The target is an ATPase from Rhodobacterales.

Target sequence: MDNVVFIGSPRDAEAFRSAGIPSYAPPLGLLAERVLAERRRCNVLAMTESTFAALPAQLARELREGGWAQVTILPDLDGEIDQGRIREILQMSLTQTASGQV

Starting minibinder sequence: SLYEEMKRLVEDFKKSREKLKEGESVTKTMRFTRNGKSYTLTLTAKREDGFYTLNVVVESDDDDDDDDDDFVRKLKNLAMQLILKMKFGNQ

Co-folded model of the target and the binder:
């Protein structure tokens, strides 16, 4: 059973929570504690790019090393849409394995 | 409907995402029209450093911008909610 948890801004958390996804918007001083607690309780831990960037470097490194929860990084939803940034991210991620083309 | 087509796209995308190995990525695309204007919705996921990084891009084919920013934002939000909410496998 997939246990998805989202951690992000209050506005993004409210939107995901209304869609039935357990979501939290901890204050910055409690962000790391919330992430550690939820990592132990979910299969998928989702957070926005800005939320991930706000983590202490040691925690971000631990999340990169992997574990039981899959971390999924989402683009920020409250911010202005930056088409140039999106294209840059797509080019960095473009490694062909199985394409949706054909 | 657009919503049902998006659900099918997201289901297919999630199945492909679950097969990704470190360093691999997957892209799924659909085209649709709304109010006579053509759009392309692109979902991308990459497995890197133990993470999935998702990206959702909505582009209009003709760059006319009436209600596009609000519609595009809502569509991206809906796609992300579906990606997080829908259970993989659909048993």

All structures and binding effects described here are computed predictions, not measurements.

Round 1. Does the N55Q variant retain less affinity than the starting design?

Result: No, it is predicted to retain about the same. On the binder's third strand, Asn55 and the longer Gln both only graze target Pro75. The starting design remains the parent sequence, the one on which replacements are made.

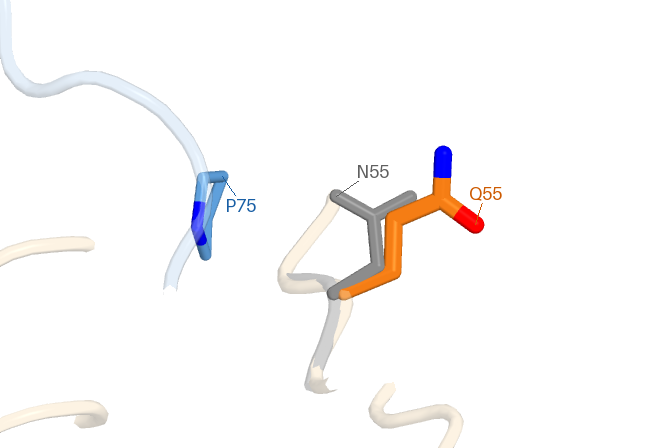
N55Q beside target Pro75, with the old side chain gray, the new one orange and the target blue. In every panel, a dashed line is a polar contact in that particular model; the description keeps to bonds found in a majority of the models.

Round 2. Is Y52P tolerated without loss of affinity?

Result: No, predicted affinity falls, and the replacement is dropped. Binder Tyr52, on the third strand, forms backbone hydrogen bonds with target Val71 and Ile73. The variant cannot be placed reliably, probably because proline lacks the amide hydrogen needed for this strand pairing.

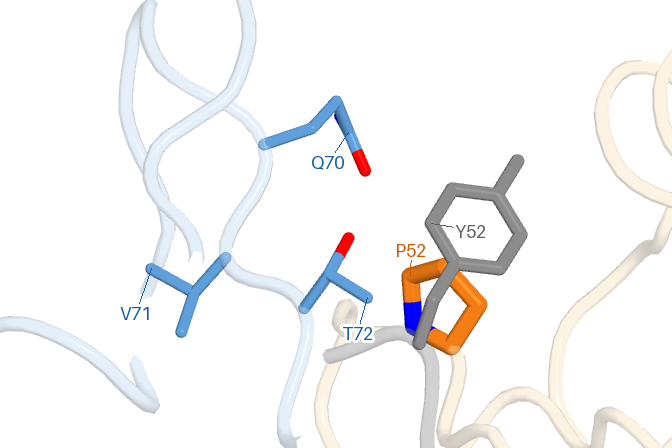
Y52P overlaid on the parent pose, with target Gln70, Val71 and Thr72.

Round 3. Is binding gained or reduced with N55W?

Result: Reduced, in the prediction, so Asn55 stays. Its light touch on target Pro75 gives way to an uncertain binding arrangement. Since glutamine is tolerated here, tryptophan's bulk may be the problem.

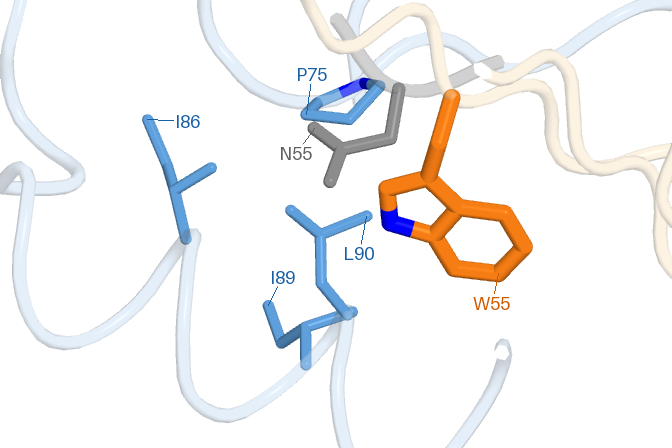
N55W with target Pro75, Ile86, Ile89 and Leu90.

Round 4. Is there any binding benefit from T44I?

Result: No predicted benefit and no harm. Neither side chain makes lasting target contact from the binder's second strand. The binder shifts and its Met80 leaves target Leu74, at no evident cost. Thr44 stays.

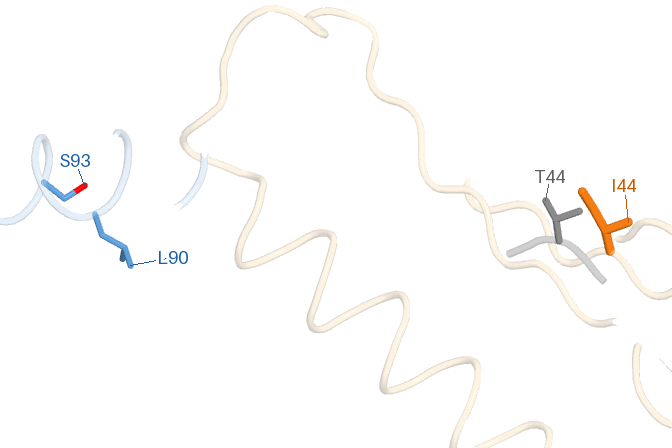
T44I with target Leu90 and Ser93.

Round 5. How should G50N+F51I rank against the parent sequence?

Result: Far above it in predicted binding, and both replacements carry forward. In a binder loop, Gly50 hardly reaches the target, whereas Asn50 hydrogen-bonds to the backbone of target Leu63 and Ala69 and pairs its own backbone with Arg64 and Val71. Next door, binder Ile51 keeps phenylalanine's contacts with target Phe52, Arg64 and Val71 while trading Leu63 for Ile73. The new bonds plausibly secure the end of the paired strands, though this round cannot divide the credit.

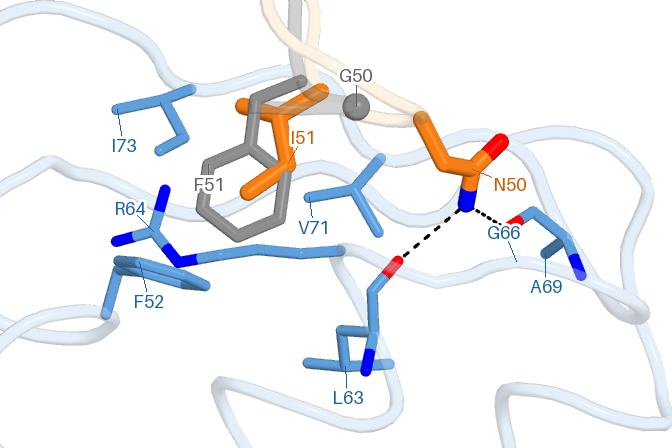
G50N+F51I with target Phe52, Leu63, Arg64, Ala69, Val71 and Ile73.

Round 6. Does the L84K variant retain less affinity than the parent sequence?

Result: Yes, far less is predicted, and it is discarded. Leu84, on the binder's second helix, nestles among target Val4, Phe16, Ile21 and Ala46. With lysine no dependable complex emerges, probably because burying a charge in this hydrophobic patch is costly.

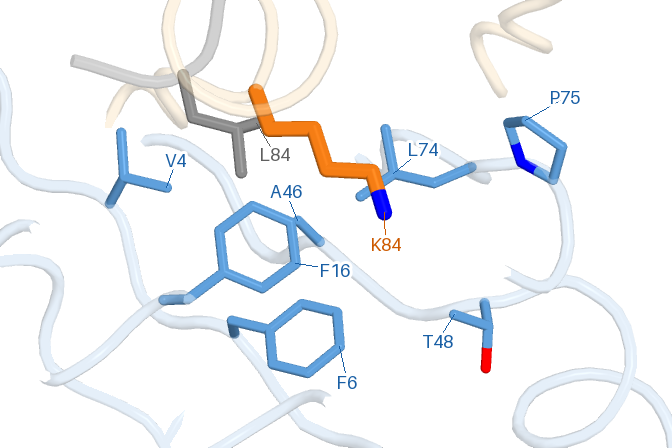
L84K overlaid on the parent pose, with target Val4, Phe16, Ala46 and Leu74.

Round 7. Is L84T+K85I tolerated without loss of affinity?

Result: No, modelled affinity drops sharply, and neither is kept. The smaller, polar Thr84 still meets target Phe16 and Ile21 but loses Val4 and Ala46. In the following binder loop, Ile85 rests against target Ala19 and Ile21 without lysine's hydrogen bond to the Ala19 backbone. Either loss could matter, and new contacts at the binder's N-terminus apparently fail to compensate.

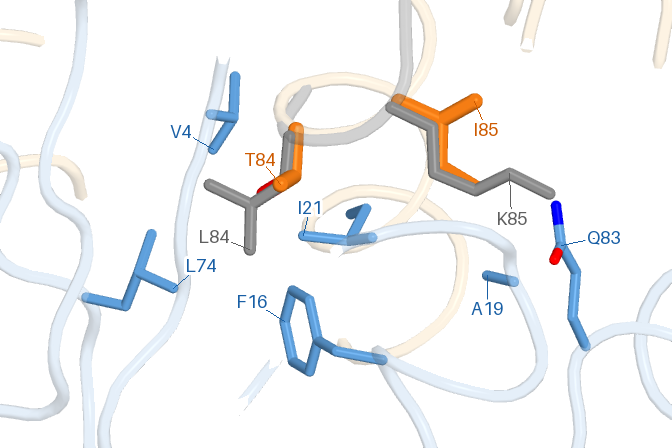
L84T+K85I with target Val4, Phe16, Ala19 and Ile21.

Round 8. Is binding gained or reduced with M86E?

Result: Gained, as computed, making this the parent sequence. Met86, in a binder loop, has no consistent partner, while Glu86 lies against target Asn3 as the binder repositions. Glutamate may suit that polar neighbor better, although no hydrogen bond is seen.

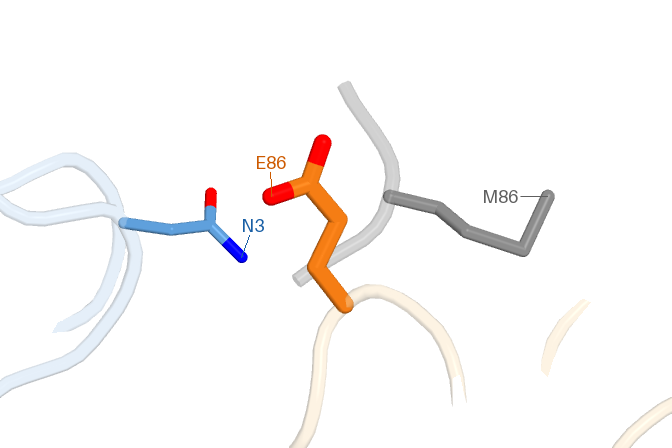
M86E with target Asn3.

Round 9. Does N50G+Y52Q bring any binding benefit?

Result: None. It is a large predicted liability and is set aside. Binder Gly50 gives up all of asparagine's hydrogen bonds to the target. Binder Gln52 preserves the strand pairing but loses tyrosine's contact with target Gln70. The missing hydrogen bonds are the likelier cause, though the two changes come together.

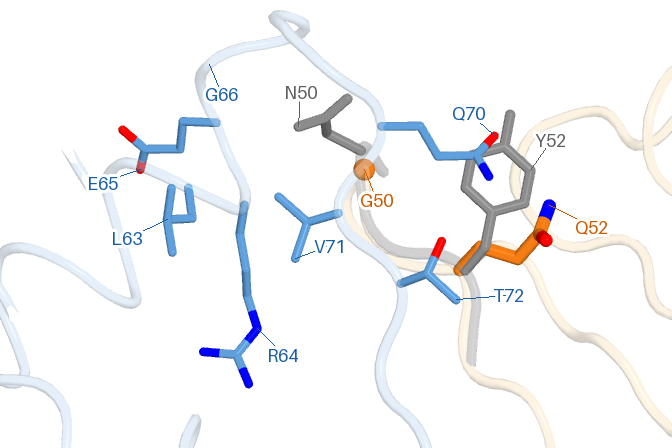
N50G+Y52Q with target Leu63, Arg64, Gly66, Gln70 and Val71.

Round 10. Where should Y52L rank against the parent sequence?

Result: About level in predicted binding, so Tyr52 stays. Leucine keeps the backbone bonds to target Val71 and Ile73 but loses Gln70, and binder Asp49 leaves target Arg64. Position 52 thus seems to work mainly through its backbone, which also points to Gly50 as the trouble in round 9.

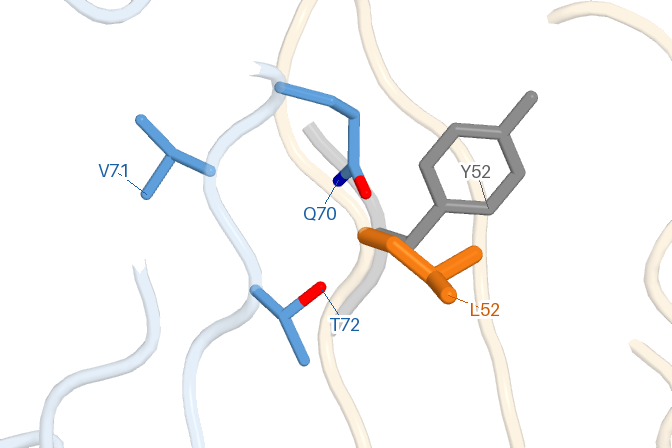
Y52L with target Gln70, Val71 and Thr72.

Round 11. Does the R17P+L54M variant hold less affinity than the parent sequence?

Result: Yes, much less by prediction, and both are dropped. Binder Arg17 only brushes target Thr72; proline loses that touch and may disrupt the first helix. On the third strand, Met54 keeps leucine's contact with target Thr72 and backbone bond to Ile73 but loses Leu74. Binder Met80 also leaves target Phe16. A weakened helix, poorer packing or both could be responsible.

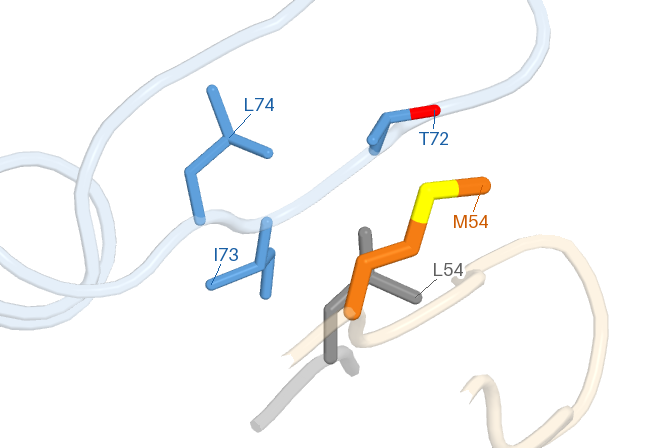
L54M with target Thr72, Ile73 and Leu74.

Round 12. Can K76F be made without losing affinity?

Result: No, a large loss is expected, so Lys76 stays. This lysine on the binder's second helix has no stable target contact, whereas phenylalanine reaches target Pro75 and Leu77. The binder shifts, and its Lys85 loses the hydrogen bond to target Ala19. These contacts do not readily explain so large a penalty.

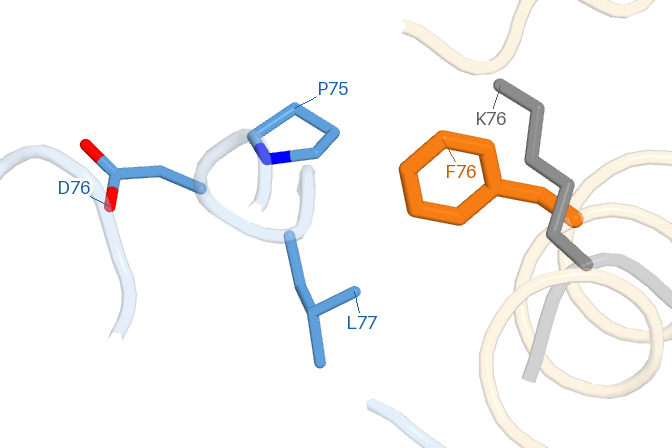
K76F with target Pro75, Asp76 and Leu77.

Round 13. Does binding rise or fall with M80E?

Result: Predicted binding falls steeply, and Met80 is retained. From the binder's second helix, methionine spans target Phe16, Leu74, Pro75 and Leu77. Glutamate keeps only Phe16, and binder Leu84 also loses target Leu74. A carboxylate is probably a poor match for this nonpolar surface.

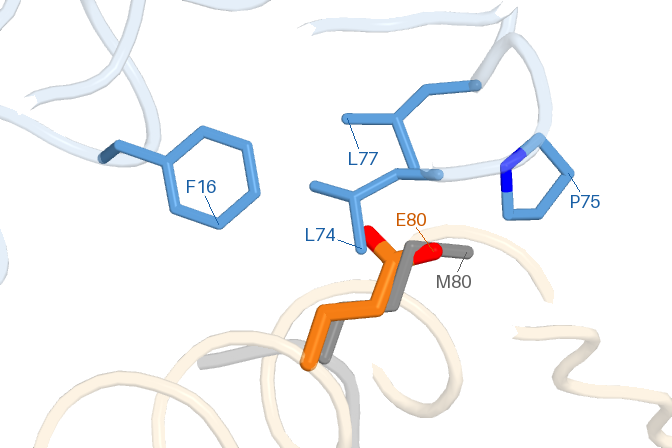
M80E with target Phe16, Leu74, Pro75 and Leu77.

Round 14. Is there any binding benefit from L54F+L84V?

Result: None. The pair is a major computed liability and is rejected. Binder Phe54 and Val84 keep the same target partners as the leucines they replace, but the binder moves and its Met80 loses target Phe16. A larger ring or a shorter side chain that is less suited to a helix may spoil the fit, though neither is tested alone.

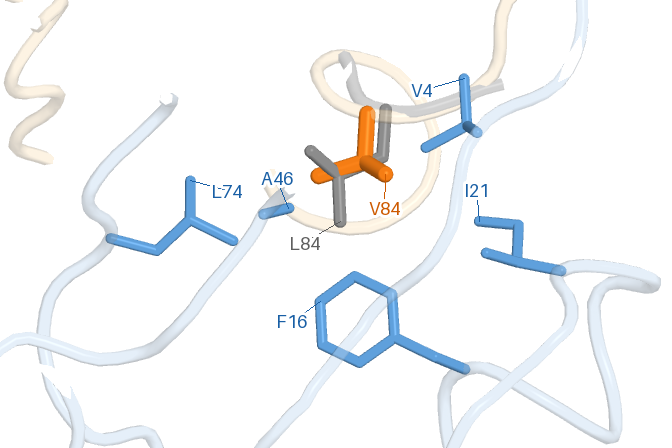
L84V with target Val4, Phe16, Ile21, Ala46 and Leu74.

Round 15. How should K74A rank against the parent sequence?

Result: Above it in predicted binding, and it becomes the parent sequence. Lys74, on the binder's second helix, makes no lasting contact, while alanine tucks against target Arg85 and Ile86. Removing a long, positive side chain near an arginine may let the helices approach. Binder Leu2 gains packing and a backbone hydrogen bond with target Met92, and binder Arg34 forms a salt bridge with target Glu88. The bond from binder Lys85 to target Ala19 disappears, suggesting it is dispensable.

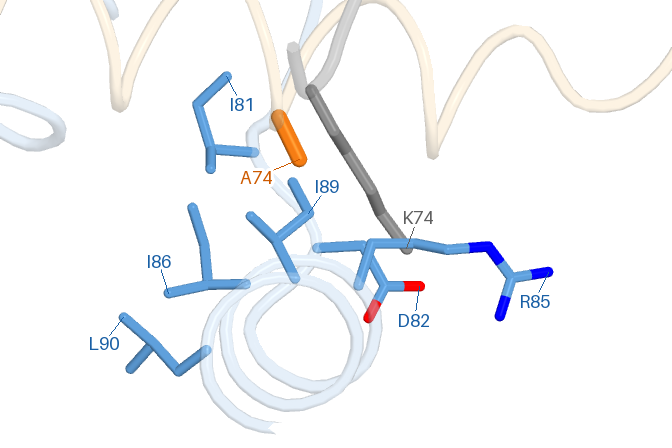
K74A with target Asp82, Arg85, Ile86 and Ile89.

Round 16. Does the E5S variant retain less affinity than the parent sequence?

Result: No, modelled affinity is about the same, and Glu5 stays. On the binder's first helix, glutamate has no regular target partner, and serine only skims target Leu94.

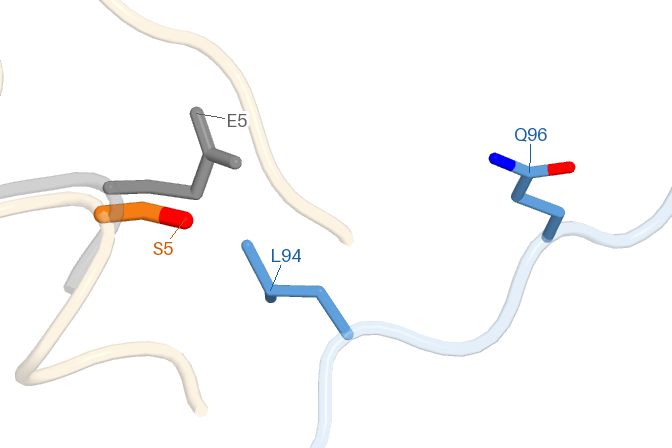
E5S with target Leu94 and Gln96.

The best design carries G50N+F51I+K74A+M86E. Its interface is confidently modelled, and it is predicted to bind far better than the start.

Final sequence: SLYEEMKRLVEDFKKSREKLKEGESVTKTMRFTRNGKSYTLTLTAKREDNIYTLNVVVESDDDDDDDDDDFVRALKNLAMQLILKEKFGNQ

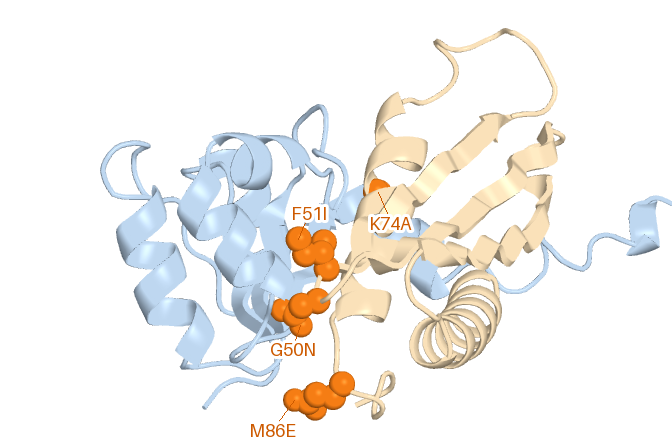
The final complex, with the target pale blue, the binder pale orange and side chains that differ from the start as orange spheres.

What does this target want from a binder?

The predictions favor a strand that pairs with target Val71 and Ile73 through the backbone of binder positions 52 and 54. Tyrosine or leucine serves at 52, with leucine at 54, and the strand is best preceded by a hydrogen-bonding Asn50 alongside a hydrophobic Ile51. On the binder's second helix, they favor nonpolar Met80 and Leu84 over the patch around target Phe16, and a small Ala74 facing target Arg85 and Ile86. Polar Glu86 is preferred beside target Asn3.

They disfavor charge at binder positions 80 and 84, proline at 52, and bulky aromatics at 55 and 76. Glycine at 50, a smaller residue at 84 and departures from Leu54 also look unfavorable, though each is seen only together with another replacement.